Minibinder variants against a bacterial SnoaL-like domain-containing protein

A tryptophan on one of the target's helices was the landmark of this site on a bacterial SnoaL-like domain-containing protein. Beside it lay strands bearing methionine, phenylalanine and glutamate, bordered by loops. The binder was a 94-residue helical minibinder. All structures and effects described here came from structure prediction, and binding was never measured.

Target sequence: MNTLEIANKLVALCKEGKFDEARVLYAPEAVSVEAGGPPGQSREAVGLAAIQAKGEWWTANHEVHSWQVAGPWPHDDRFIVGFKFDVTMKPTKQRFTMEEMALYTVKDGKIVREEFFYSMGQ

Starting binder sequence: NRFRNGLLAEYQDMRKRLQELLKVVKNPKIRAELEAILKVVLEVEEEIKKIAPGGGPLTPDQEKELRDDKFLAAYIWRLFRKVKREHREYVRNQ

This is the structural model for those sequences.
Amino acid sequence: MNTLEIANKLVALCKEGKFDEARVLYAPEAVSVEAGGPPGQSREAVGLAAIQAKGEWWTANHEVHSWQVAGPWPHDDRFIVGFKFDVTMKPTKQRFTMEEMALYTVKDGKIVREEFFYSMGQ
Amino acid sequence: NRFRNGLLAEYQDMRKRLQELLKVVKNPKIRAELEAILKVVLEVEEEIKKIAPGGGPLTPDQEKELRDDKFLAAYIWRLFRKVKREHREYVRNQ
């Protein structure tokens, strides 16, 4: 699959709420990068197993009330997707909107990198 | 263990920042949001202190707990930034 085909499949799965299933598009060596974190510490989750563990934790600790998916916006071997979640964070019991952009990099027909950008206007 | 010590320091930093903001926030709703975050940070800080306090190897359960606490920290930072923005907007509209 080329970059646009992967991007369209990712967006379709995410629009259906199948966020865990979208990881079938990922390479085993894929890296996930978060927008924020403490200085001097890696913001990377390296490898599909680490990405899946993060996703499983997220799913267990949030109640998702609704979601919206925007895009894809492809360019060469990369594409951007916008996400907006209405969630309750279970540990704090606080409900809020989680809005972020994700930049995906494709290599050899698989996602090898995702990088998140949080809305920091807040 | 470098990971454990770094994560404990991160939670201690979050706690200090939350406590400092609570000194100046007057809006009861914003205070309640900050207090809920602080409660979680304090609980996790105390749990991390119990993990290998003298150093030494971690059990698989301890490694999983620290990993989960690291995931949680990222979302606590995100929530804290959101509440700080709410406070700044409240002050601006006064």

Binder helix 3 formed most of the starting interface, reaching from target W57 across the strands. Helix 2 met target P91, T92 and Q94, and helix 1 touched target P38. Each design was made from and compared with the template, meaning the best design up to that point. All mutations were in the binder.

(1) D68R with K82V gave a large predicted loss. In the template, binder D68 lay against target W57 and binder K82 against target F96, whereas the variant could not be placed reliably. Valine is short and poorly suited to helices, but its effect could not be separated from the charge reversal at 68.

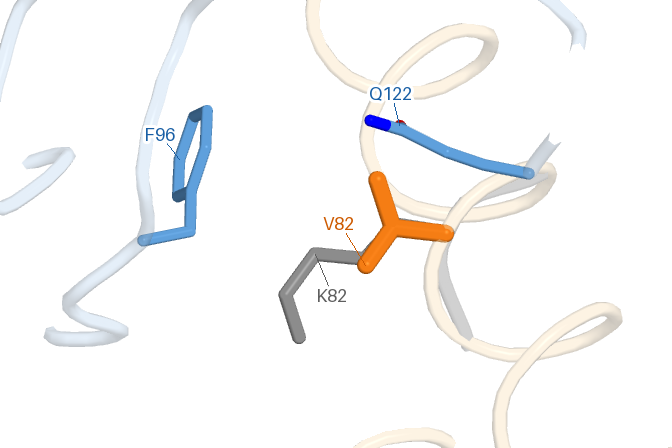
K82V overlaid on the template pose near target F96 and Q122, with the old side chain gray, the new one orange and target residues blue. These views use one predicted model apiece and draw its polar contacts as dashes; the text counts only contacts that most of the models share.

(2) I37E caused a large predicted loss. Binder I37, in helix 2, had only grazed target Q94, so its contacts did not explain why the binding mode became uncertain. A charge here may have disturbed the binder's own packing.

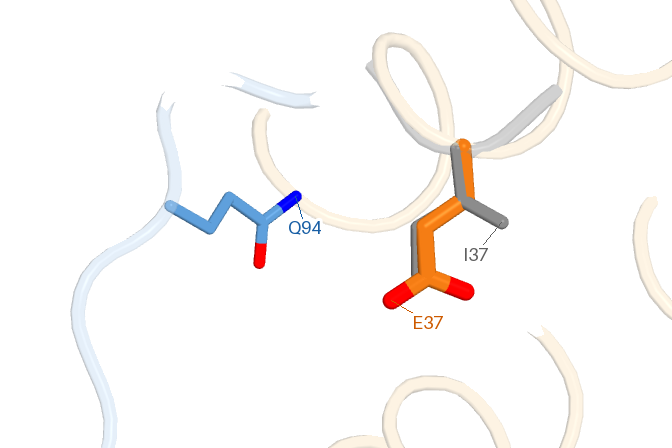
I37E overlaid on the template pose beside target Q94.

(3) For R85Y, the predicted loss was large. Binder R85, late in helix 3, had made marginal contact with target G121, and the tyrosine variant found no dependable placement. So slight a contact left the cause unclear.

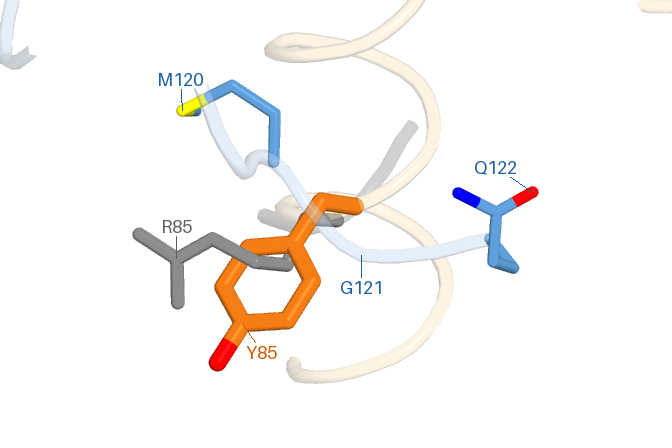
R85Y with target M120, G121 and Q122.

(4) E33N and F71Y together produced a large predicted loss. Binder E33 had formed a backbone hydrogen bond with target Q94, while binder F71 rested on target A53, K54 and W57. No convincing complex remained. The added hydroxyl may have suited that helical surface poorly, although neither mutation was tested alone.

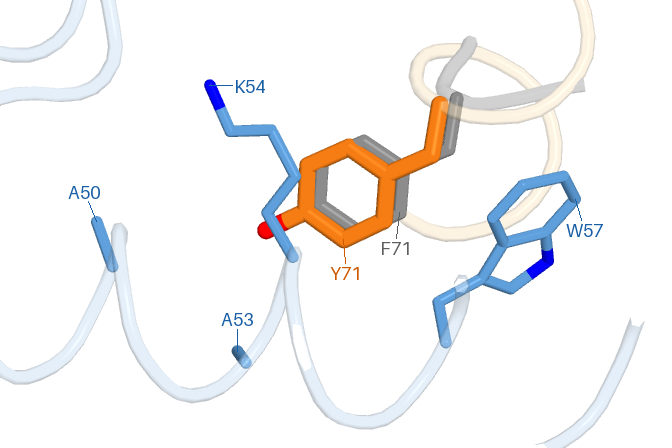
F71Y with target A50, A53, K54 and W57.

(5) A36V led to a large predicted loss. Binder A36, in helix 2, had brushed target T92 and Q94, and with valine the binder's position was unresolved. A branched side chain may have crowded this edge or weakened the helix.

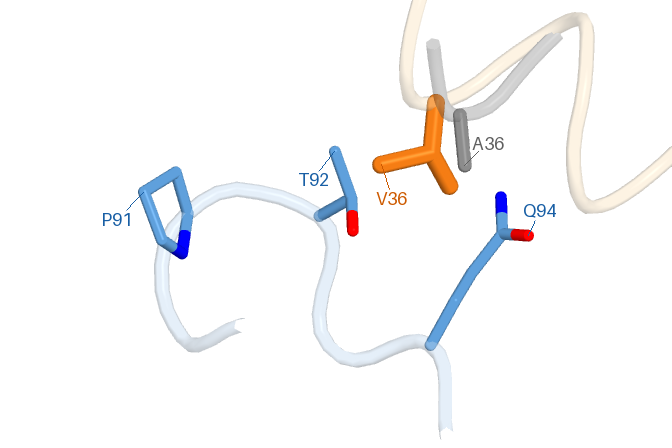
A36V overlaid on the template pose near target P91, T92 and Q94.

(6) E33K gave a predicted gain. Like the glutamate, the lysine lay against target Q94 and made a backbone hydrogen bond to it. The unchanged contacts offered no explanation, though longer-range electrostatics may have favored a positive charge. This design became the template.

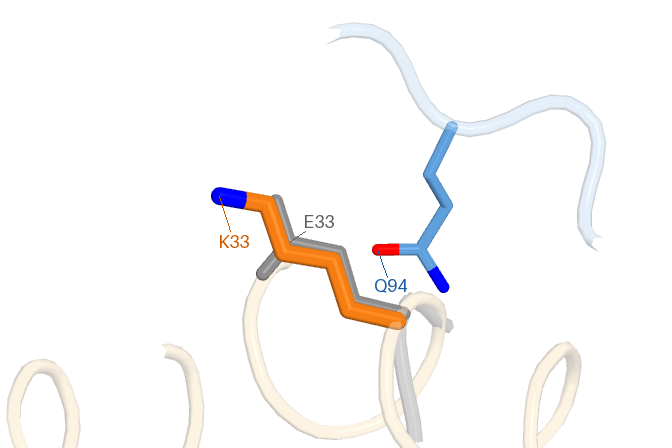
E33K beside target Q94.

(7) R88L left the prediction essentially unchanged. Binder R88 had no persistent target contact in this template, and neither did the leucine. Elsewhere, binder Y75 gained contact with target M89 without evident benefit. The mutation was not kept.

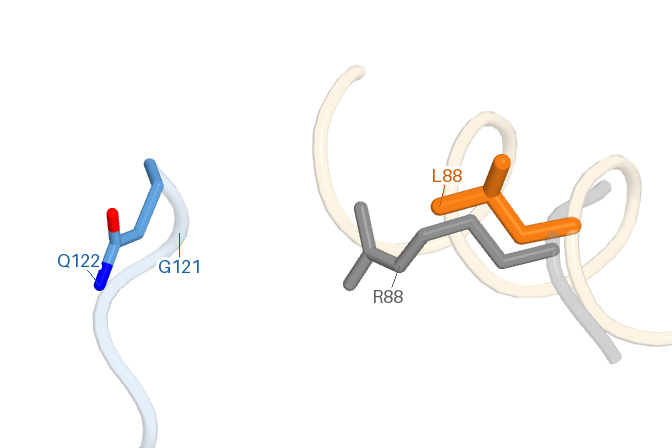
R88L with target G121 and Q122.

(8) Y75A resulted in a large predicted loss. The ring of binder Y75 had nestled against target W57, W58 and M98, and without it no reliable complex was obtained. Alanine probably left this aromatic and sulfur-containing surface unfilled.

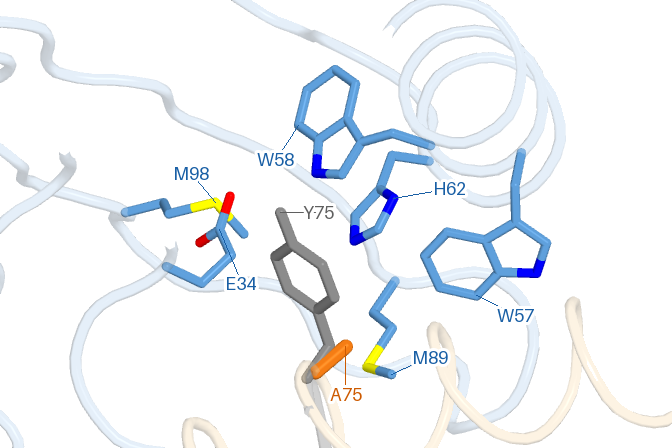
Y75A overlaid on the template pose among target E34, W57, W58, H62, M89 and M98.

(9) With R81Q came a predicted gain. Glutamine preserved the contact with target M120. Binder W77 newly packed against target G37 and hydrogen-bonded to its backbone, and binder R67 reached target A53, although binder I76 drew away from target M89. A shorter, neutral residue one turn from W77 may have let that ring settle onto the loop. The mutation joined E33K in the template.

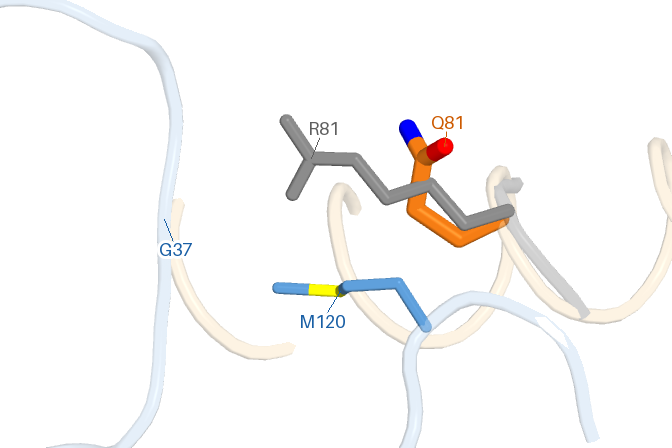
R81Q with target G37 and M120.

(10) Combining W77I and R78H brought a large predicted loss. Binder W77 had covered target G37, P38 and P39. Binder R78 had lain along target M98 and Y118, hydrogen-bonded to the E99 backbone and formed a salt bridge with E100. The variant had no well-defined binding mode. Isoleucine lacks the indole hydrogen-bond donor, and histidine lacks arginine's reach and dependable charge, so either or both could have been responsible.

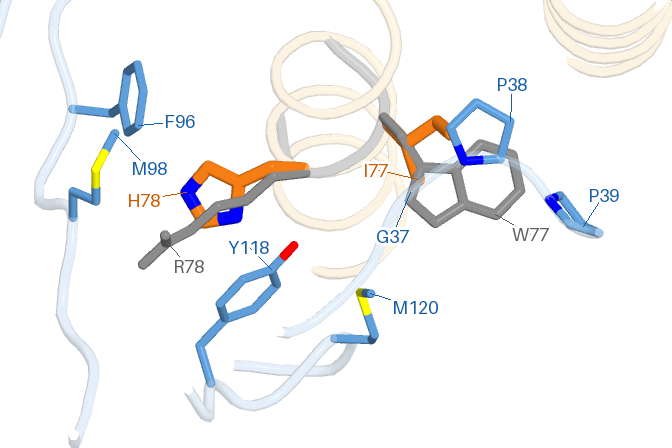
W77I and R78H overlaid on the template pose with target G37, P38, P39, F96, M98, Y118 and M120.

(11) E10A with I76L yielded a predicted gain. Alanine still touched target Q41 but gave up the glutamate's hydrogen bond to it and its contact with target P38, while binder G6 acquired a backbone hydrogen bond to Q41. Leucine packed against target M89, which isoleucine had only skimmed, and binder L79 lost its own M89 contact. Either helix 1 or helix 3 may have fitted better, but the mutations were not tested separately. Both entered the template.

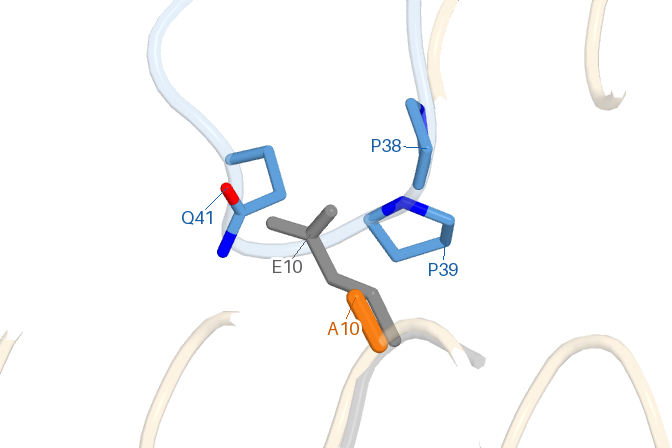
E10A with target P38, P39 and Q41.

(12) D68E was predicted to be neutral. Both acidic side chains leaned on target W57, suggesting room for an extra methylene, although binder R67 lost contact with target A53. The template retained aspartate.

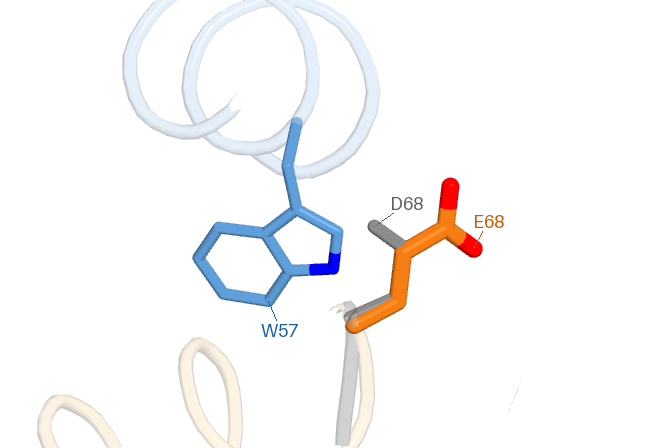
D68E beside target W57.

(13) K82R made no appreciable difference to the prediction. Arginine, like lysine, lay against target F96, and it added a hydrogen bond to the backbone of target T97, while binder R85 left target G121. The new bond brought no net advantage, and lysine was kept.

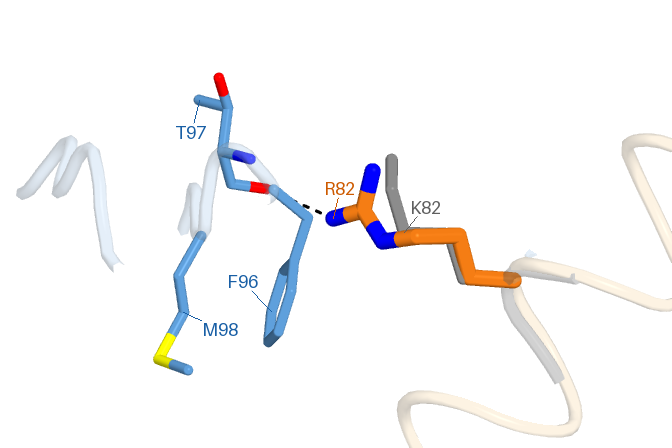
K82R with target F96, T97 and M98.

(14) L76R and Q81S gave a large predicted loss. In the template, binder L76 met target M89 and binder Q81 met target M120. The variant docked differently, with the arginine only glancing off target W57, M89 and Q94, and the serine touching and hydrogen-bonding to W57. A charge facing methionine was a plausible cause, but the shortening at 81 may also have contributed.

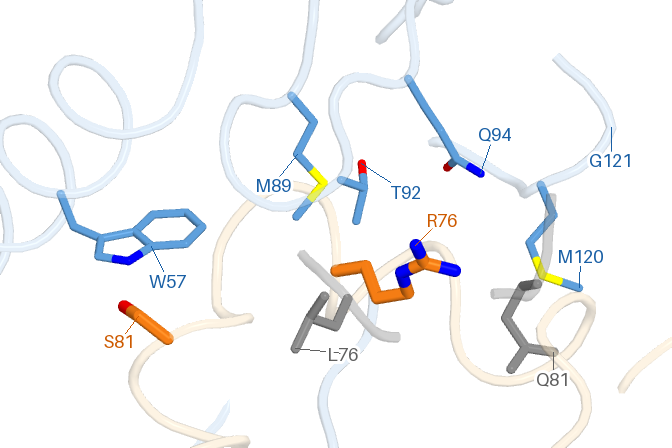
L76R and Q81S with target W57, M89, T92, Q94, M120 and G121.

(15) After L7N, the prediction stayed about level. Both side chains made only slight contact with target Q41. Hydrogen bonds from binder G6 to target Q41 and from binder K70 to the target S42 backbone disappeared, suggesting that they contributed little. The template was unchanged.

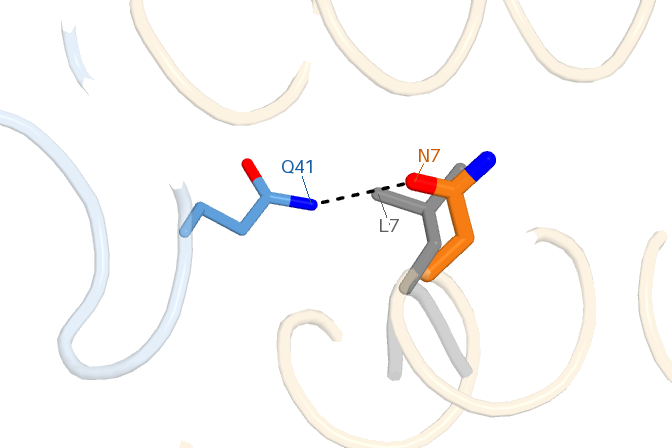
L7N beside target Q41.

(16) G6Y produced neither a predicted gain nor a loss. The backbone hydrogen bond to target Q41 persisted and the ring added no contact, while binder R85 slipped off target G121. Glycine was retained.

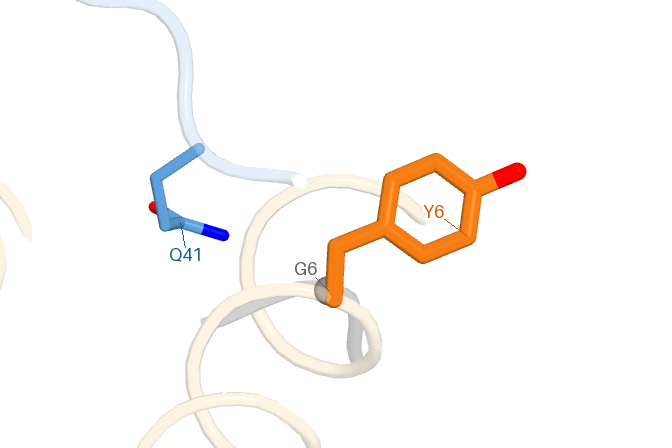
G6Y beside target Q41.

(17) L76Y incurred a large predicted loss. Tyrosine kept leucine's contact with target M89 and also reached T92. Binder Y75 gained contact with target H62, but binder L72 lost target P91. The bulkier ring may have displaced neighboring packing despite the added contacts, and it was not adopted.

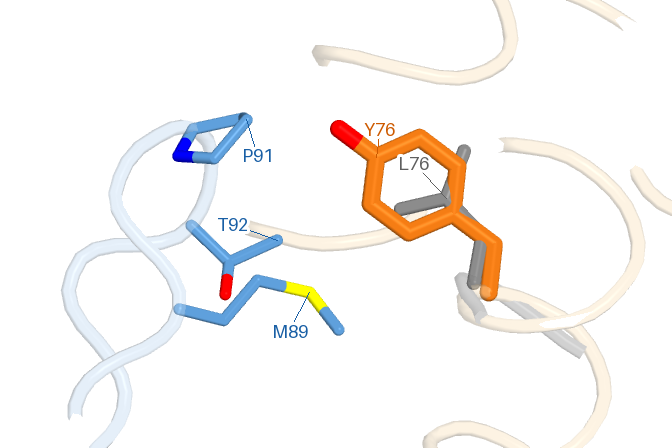
L76Y with target M89, P91 and T92.

The best design overall was design 11, carrying E10A, E33K, I76L and R81Q. It showed a large predicted gain over the start, and its interface was modelled with confidence.

Final binder sequence: NRFRNGLLAAYQDMRKRLQELLKVVKNPKIRAKLEAILKVVLEVEEEIKKIAPGGGPLTPDQEKELRDDKFLAAYLWRLFQKVKREHREYVRNQ

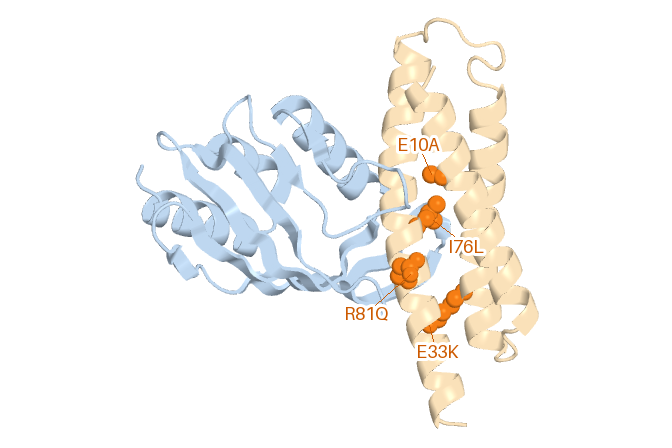
The final complex, with the target pale blue, the binder pale orange and side chains differing from the start as orange spheres.

Taken together, the predictions favored a helix presenting a broad nonpolar face to target W57 and the adjacent strands. The clearest case was the aromatic ring at binder position 75, against target W57, W58 and M98. Position 76 was best served by a medium aliphatic residue facing target M89. Binder F71 on the target helix, W77 on the G37–P39 loop and R78 paired with target E100 also appeared important, although they were changed only in double mutants. Binder V40, L72 and L79 completed the nonpolar face and were never varied.

Around this core, the predictions preferred lysine at binder position 33, glutamine at 81, and alanine at 10 in combination with leucine at 76. They accepted either acidic residue at 68 and either lysine or arginine at 82, and were indifferent to the mutations tried at 6, 7 and 88. They disfavored removing the ring at 75, tyrosine at 76, and arginine at 76 paired with serine at 81. They also argued against valine at 36, glutamate at 37 and tyrosine at 85, even though the original residues had scarcely met the target when those mutations were made.